# Fitting a minibinder to an RNA 2',3'-cyclic phosphodiesterase

The site on this RNA 2',3'-cyclic phosphodiesterase, from a Gammaproteobacteria bacterium, posed a problem of mixed chemistry. Aromatic side chains on its strands lay among arginines, lysines and glutamates, so a 66-residue minibinder had to cover a greasy surface while accommodating both signs of charge. All structures and outcomes here are a structural model's predictions, plausible but untested.

Target sequence: MSSDNTTRLFFALWPDPATRKRLTALQHTFSGQPGRFNHPHDLHTTLVFLGPVEAERMECVIAAAERVSPHPFSLLLDRCETWKKPRILCCTPATTPPPLTQLVTELEKALSGCGFEPEKRRYTPHVTLARKVQAEAGGQLAQPFSWQVEGFVLAGSGGQGPGPRYRILKKWRADS

Starting binder: QKTEEEKLKEKLYRKFERAVMKFEFGEPPPFETLEEFLSFFEEVRPYVDEEKYEKRYNMFLNYFKD

This is the structural model for those sequences.
């Protein structure tokens, strides 16, 4: 299987500027700790990982996403926590909104027609703030905030250097 | 026109590469147990280049043995 002419792809929720600003402020509250903070413009919540995708499979992936009909929802981010084994610091909601779970399930079902099996692990939404962390940190946020979600994106991975690693390839808006 | 074996190879290889991507993103791997990891890696072994296989095998093995 050749990896030439492939792009590492994933579906995600991408924060609006106001939500990004609040997530960046959270990153700063942890800045005294060891770790690698994600670039503010890379902050996101993953919906579905695809991995390397050949250019000729892209049409199937886009068509699958077109069949999904997301509804808008509010994602309340109310805590940060360290996931010790993967060594990440992330911001998480206490509860997963049912429309978010539905969006992931519908995307996975549609993508199975393109050869991407659903994940067996329960979906756990989060925003990774930092990687390779060494100390356990986190807790309830003093000021929880809501991310108003009005769509999702297809994003590519492969950036180099000090700038953002990810780029948005296509957006889908929720109806309302 | 792909055979059933070619379809299986592509499916397993995509699952393998997705697992690697998730790990590189700092996510928990899609394997809940050491046994699940070992079983999948044995299944995918014929379809992955030996050098890449050994590298990723050791990567996940170290994760589960920590």
């Amino acid at each position: 299987m050749s990896s030439d002419n492939t792009t590492r792809l994933f579906f995600a929720l991408w924060p609006d500027p106001a939500t990004r600003k609040r997530l960046t402020a959270l990153q700063h509250t942890f800045s005294g700790q060891p770790g690698r903070f994600n670039h503010p413009h890379d902050l996101h919540t993953t919906l579905v990982f695809l991995g390397p995708v050949e250019a000729e499979r892209m049409e199937c992936v886009i068509a699958a996403a077109e069949r999904v009909s997301p509804h808008p929802f509010s994602l309340l981010l109310d805590r940060c926590e360290t996931w010790k084994k993967p060594r990440i610091l992330c911001c998480t909601p206490a509860t997963t909104p049912p429309p978010l779970t539905q969006l992931v399930t519908e995307l996975e079902k549609a993508l199975s027609g393109c050869g991407f099996e659903p994940e067996k692990r329960r979906y756990t939404p989060h925003v990774t703030l930092a990687r390779k962390v060494q100390a356990e940190a986190g807790g309830q946020l003093a000021q929880p905030f809501s991310w108003q979600v009005e769509g999702f994106v297809l994003a590519g991975s492969g950036g180099q250097g000090p700038g953002p690693r990810y780029r948005i390839l296509k957006k889908w808006r929720a109806d309302s | 026109q792909k055979t059933e074996e070619e379809k299986l190879k592509e499916k397993l290889y995509r699952k393998f590469e997705r697992a690697v991507m998730k790990f590189e993103f700092g996510e928990p791997p899609p394997f809940e147990t050491l046994e699940e990891f070992l079983s999948f890696f044995e299944e995918v072994r014929p379809y992955v280049d030996e050098e890449k296989y050994e590298k990723r095998y050791n990567m996940f093995l170290n994760y589960f043995k920590d």

The binder's first helix lay across the target's strands, with M21 and F25 against target F10 and F49. The following loop reached target W83, P86, R121 and H126, and the third helix touched target K85. Each mutant was compared with the parent sequence, the best design up to that point.

## R18L and F25H

With R18L and F25H, the mutant ranked far worse. In helix 1, leucine still touched target F49 but lost the arginine's hydrogen bond to the target's E117 backbone and its salt bridge with E119. Histidine kept the aromatic contacts and added hydrogen bonds to target H44, Y166 and the T128 backbone, which apparently did not compensate.

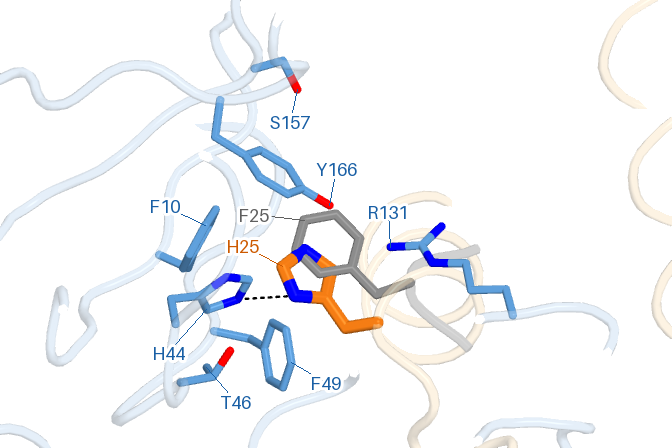
F25H near target F10, H44, F49 and Y166, with the old side chain gray, the new one orange and target residues blue. The close-ups each come from a single predicted structure, whose polar contacts are dashed; a bond that most other predictions lack is treated as absent in the text.

## M21V and P28A

The predicted effect of M21V with P28A was strongly negative, and no reliable pose emerged. Methionine had lain against target R8, F10, F49 and G51, and the loop proline against target W83 and P86. Shrinking both may have removed too much packing.

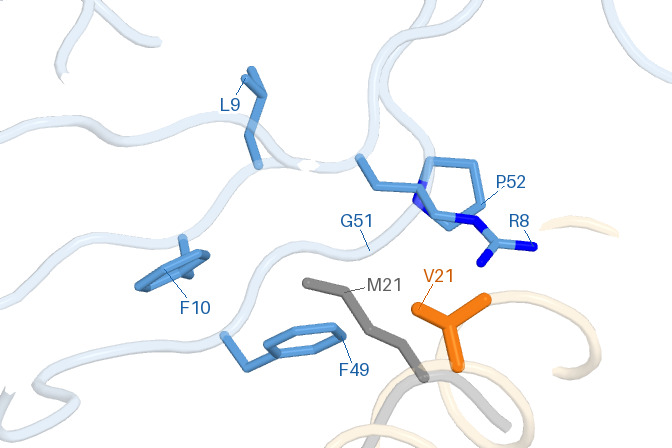
M21V with target R8, F10, F49 and G51.

## R18N and P30A

R18N with P30A underperformed badly in silico. The short asparagine only grazed target F49 through P52 and made neither of the arginine's polar links. Loop position 30 was marginal before and after, so lost reach at 18 seemed the likelier cause.

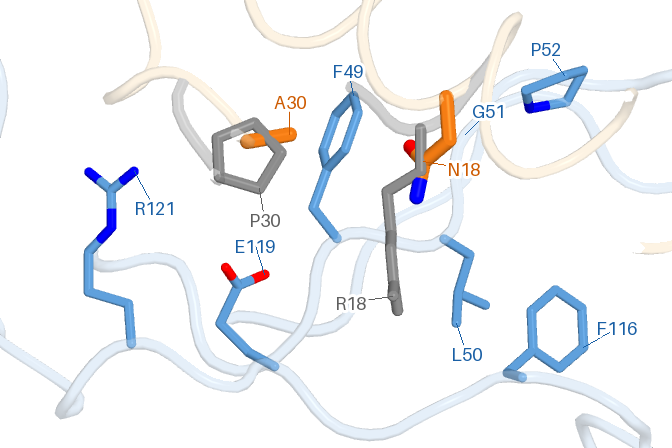
R18N and P30A with target F49, L50, E119 and R121.

## M21W and E27Q

The mutant carrying M21W and E27Q ranked much worse. Tryptophan added contacts with target L9 and S157, and glutamine kept the loop's hydrogen bond to target H126. However, binder R18 lost its backbone bond to target E117. The bulky ring may have shifted the helix, or the lost charge may have mattered.

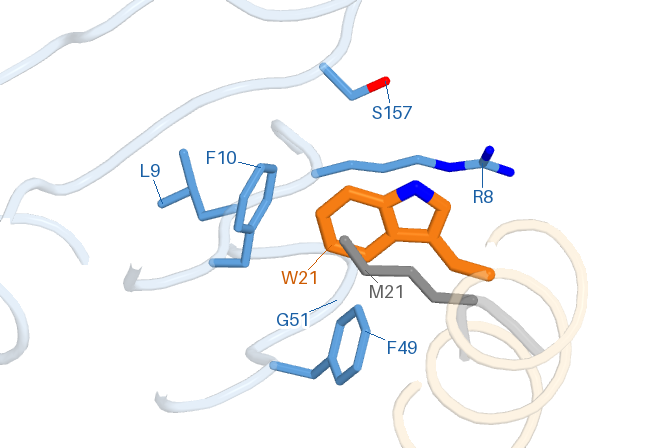
M21W with target R8, L9, F10, F49 and S157.

## V20S and K22E

V20S and K22E together had a large negative predicted effect. Serine gave up only a glancing contact with target R8. Glutamate at 22, also in helix 1, gained a salt bridge with target R121 but faced E119, the lysine's former partner, with a like charge. That repulsion was a plausible cost.

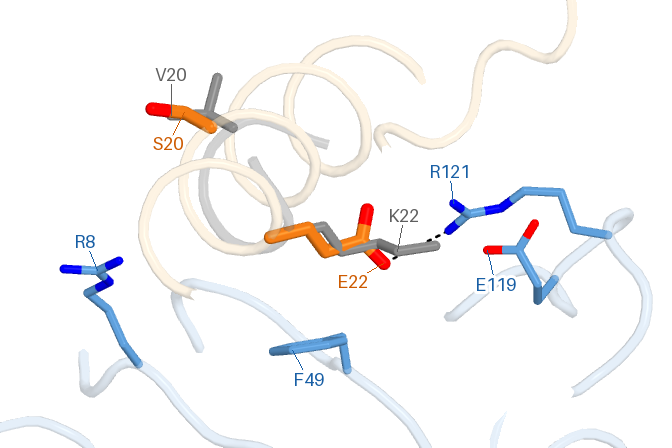
K22E and V20S with target R8, F49, E119 and R121.

## F25M and D66Q

F25M with D66Q ranked better and became the parent sequence. Methionine kept the packing against target F10, F49 and Y166, where a flexible chain may have settled more easily than a ring. At the C-terminus, glutamine hydrogen-bonded to the backbone of target K85, which aspartate had only brushed. Either edit could have supplied the gain.

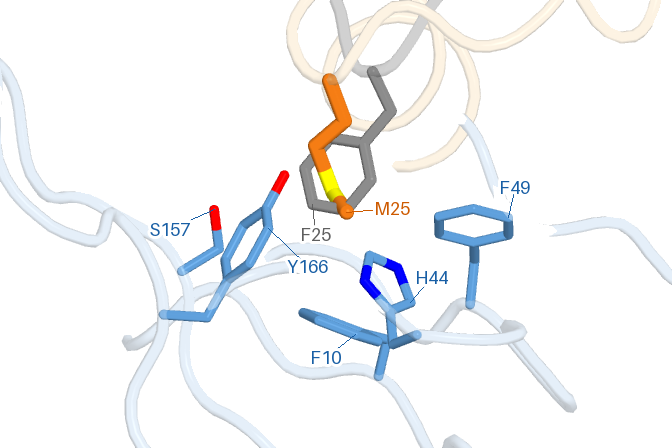
F25M with target F10, F49 and Y166.

## K11R and P29L

The K11R and P29L mutant outperformed the parent sequence in silico, and both edits were kept. Arginine in helix 1 preserved the salt bridge with target E117, and leucine preserved the loop's backbone bond to target R121. Any benefit may have been indirect, as binder E24 regained a backbone bond to target R131 and binder Q66 settled against target R87.

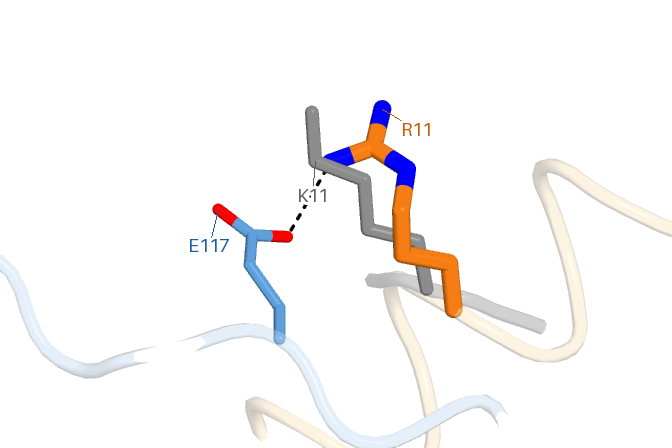
K11R with target E117.

## Y13R and M21F

Y13R and M21F left the ranking about level and were not adopted. Position 13 in helix 1 made no lasting target contact with either side chain. Phenylalanine retained the methionine's contacts and added target S157, suggesting room for a modest ring.

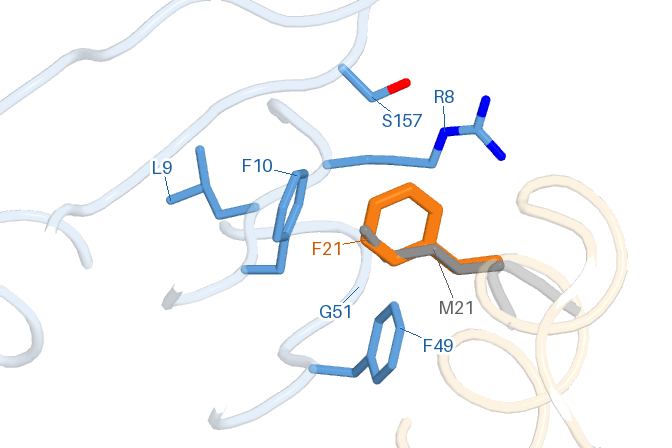
M21F with target R8, L9, F10, F49 and S157.

## R14M and E27D

For R14M with E27D, the predicted effect was roughly neutral, so the parent sequence stayed. Methionine in helix 1 replaced a like-charge encounter with target R57 by packing, without evident reward. Aspartate kept the glutamate's charge and its contacts with target F49 and H126.

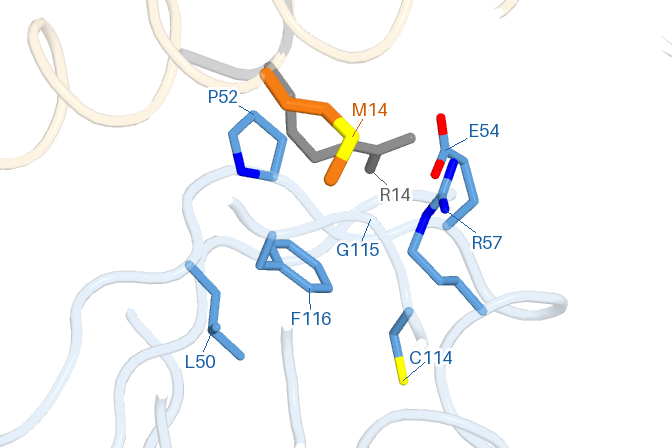
R14M with target R57, G115 and F116.

## R18K and Y63V

R18K with Y63V ranked far below the parent sequence. Lysine formed a salt bridge with target E119 but lost target L50 and the E117 backbone bond, so charge alone seemed a poor substitute for arginine's guanidinium group. Valine in helix 3 also surrendered most of the tyrosine's packing against target K85 and P86.

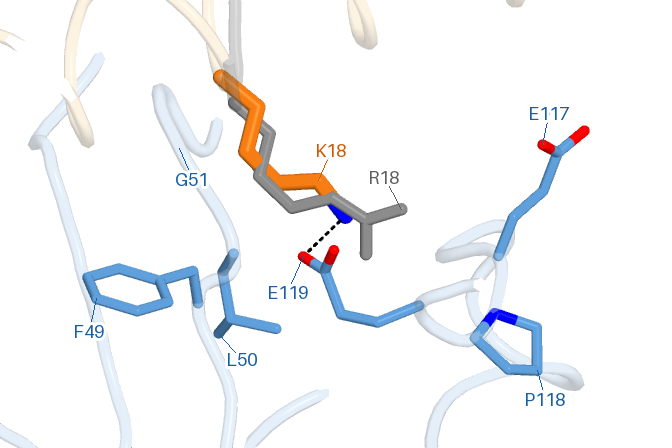
R18K with target F49, L50, E117 and E119.

## E24D and F31W

The predicted effect of E24D and F31W was positive, and this mutant became the parent sequence. Aspartate in helix 1 retained the salt bridge with target R8 and the backbone bond to target R131. Loop residue 31, previously at the fringe, now bonded through its backbone to target R121, while binder K15 reached target E117. The tryptophan may have repositioned the loop, though neither edit was tested alone.

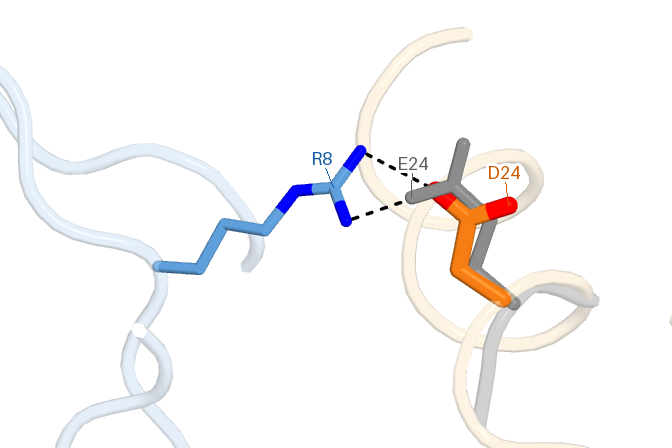
E24D with target R8.

## E17M and K22I

E17M with K22I performed about the same in silico and was set aside. Methionine in helix 1 rested on target P52 as glutamate had. Isoleucine kept target F49 but lost the E119 salt bridge, which therefore looked dispensable.

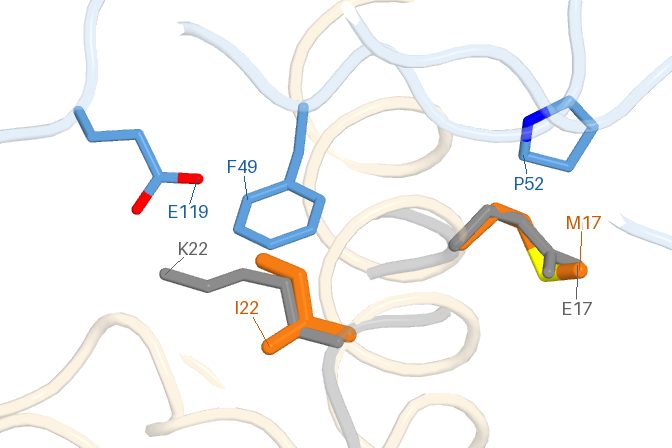
K22I and E17M with target F49, P52 and E119.

## M25S and W31Q

Combining M25S and W31Q made the mutant rank far worse. Serine lost target F10 and only skimmed F49 and Y166, probably leaving that hydrophobic patch underfilled. With glutamine at 31, the backbone bond to target R121 also disappeared.

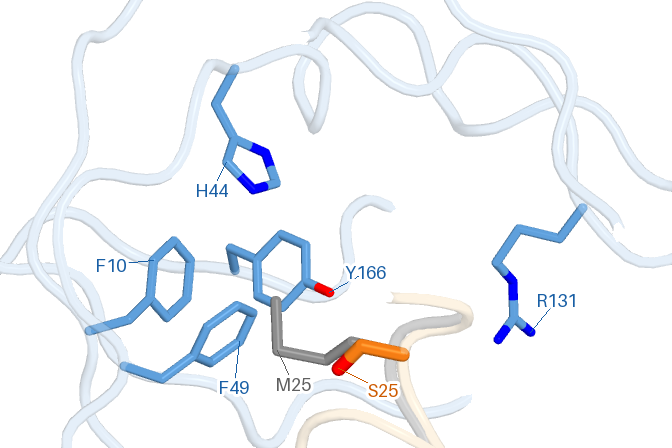
M25S with target F10, F49, R131 and Y166.

## M25W and P28F

M25W with P28F underperformed in silico. Both rings kept the old contacts, with tryptophan adding target R165 and phenylalanine adding target R121. Binder M21 and Y63 lost packing on target L9 and P86 respectively, so the bulk may have disturbed the fit, though the contacts gave no clear explanation.

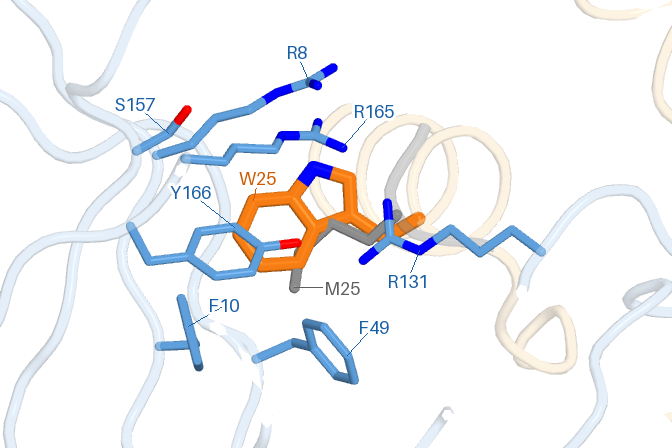
M25W with target F10, F49, R165 and Y166.

## E27N and Q66L

E27N and Q66L had a strongly negative predicted effect. Asparagine still touched target F49 and hydrogen-bonded to H126, but lacked the charge that aspartate had preserved. Leucine left target R87, and binder W31 lost its bond to target R121, so the cause remained ambiguous.

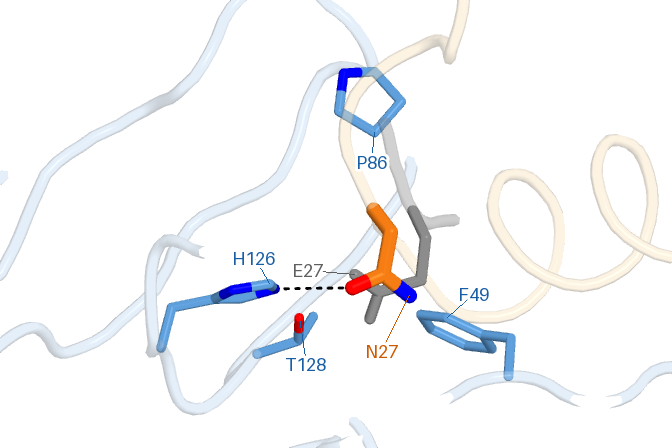
E27N with target F49, H126 and T128.

## M21L and E27L

The M21L and E27L mutant ranked much worse and could not be placed with confidence. A branched leucine may have fitted poorly against target R8 through F10, and leucine at 27 had no side-chain group to bond with target H126.

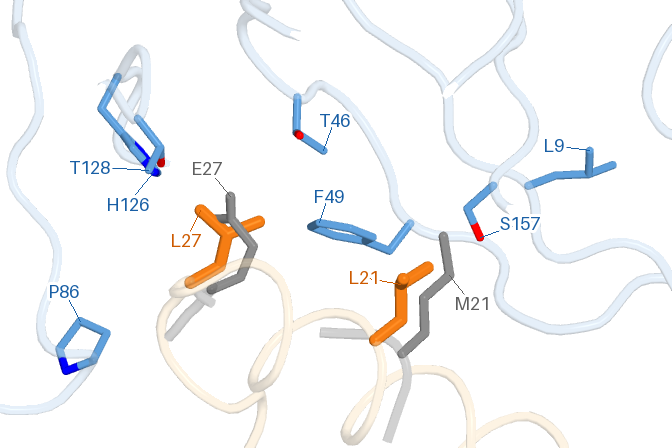
M21L and E27L with target L9, F49, H126 and T128.

## M21F and K22E

M21F paired with K22E ranked worse. Phenylalanine packed as it had in the earlier, neutral mutant, while glutamate again bridged to target R121 and confronted E119. Binder W31 and E32 lost their contacts with that arginine. The charge reversal was the likelier liability.

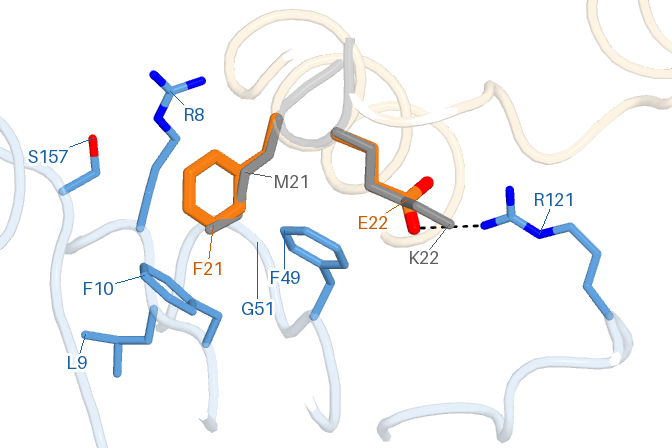
M21F and K22E with target F10, F49 and R121.

## E27L and F64L

E27L with F64L underperformed severely in silico, with no dependable pose. The edits removed the carboxylate that had bonded to target H126 and the helix 3 ring that had lain against target K85. This echoed the earlier E27L mutant, although that edit was never isolated.

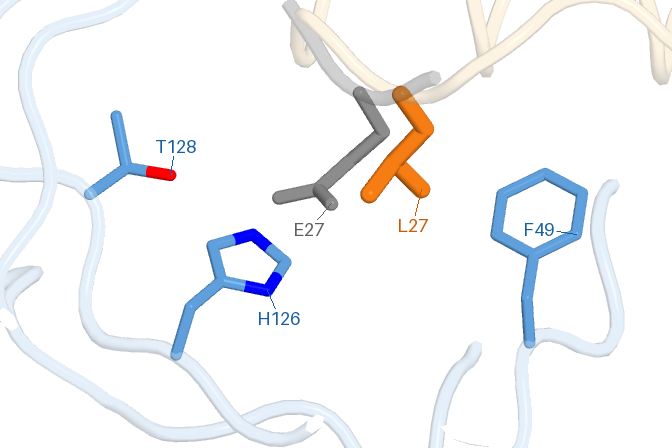
E27L with target F49, H126 and T128.

## The resulting design

The best design came from the E24D and F31W mutant and also carried K11R, F25M, P29L and D66Q. It ranked far better than the start, with a confidently predicted interface.

Final binder: QKTEEEKLKERLYRKFERAVMKFDMGEPLPWETLEEFLSFFEEVRPYVDEEKYEKRYNMFLNYFKQ

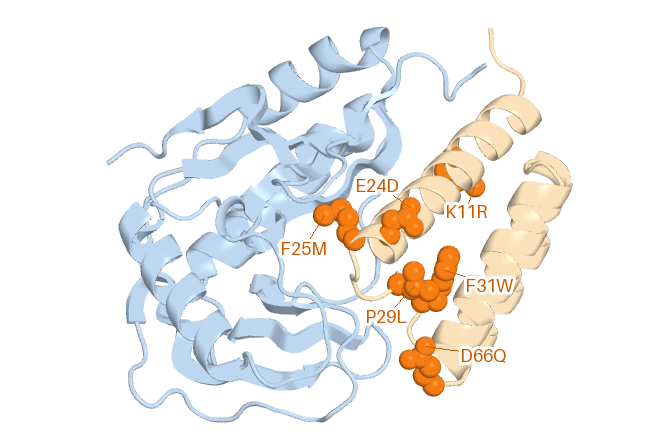
The final complex, with the target pale blue, the binder pale orange and side chains that differ from the start as orange spheres.

## What this target wants

Because edits came in pairs, these preferences are inferences. The predictions favored medium-sized hydrophobic side chains over target F10, F49 and Y166: methionine or phenylalanine at binder 21, and methionine at 25. Mutants with valine or leucine at 21, serine or histidine at 25, or tryptophan at either ranked lower.

Around that core, they favored arginine at binder 18, reaching the target's E117 backbone, and an acid at binder 27 beside target H126. Neutral replacements at 27 appeared only in poorer mutants, even when the hydrogen bond survived. Binder 22 accepted lysine or isoleucine, but glutamate near target E119 was disfavored.

At the rim, the favored design kept a base at binder 11 facing target E117, an acid at 24 facing target R8, proline at 28 on target W83 and P86, and tryptophan at 31 with its backbone bonded to target R121. Aromatics at binder 63 and 64 and glutamine at 66 covered target K85 through R87, while binder 13, 14 and 17 appeared more permissive.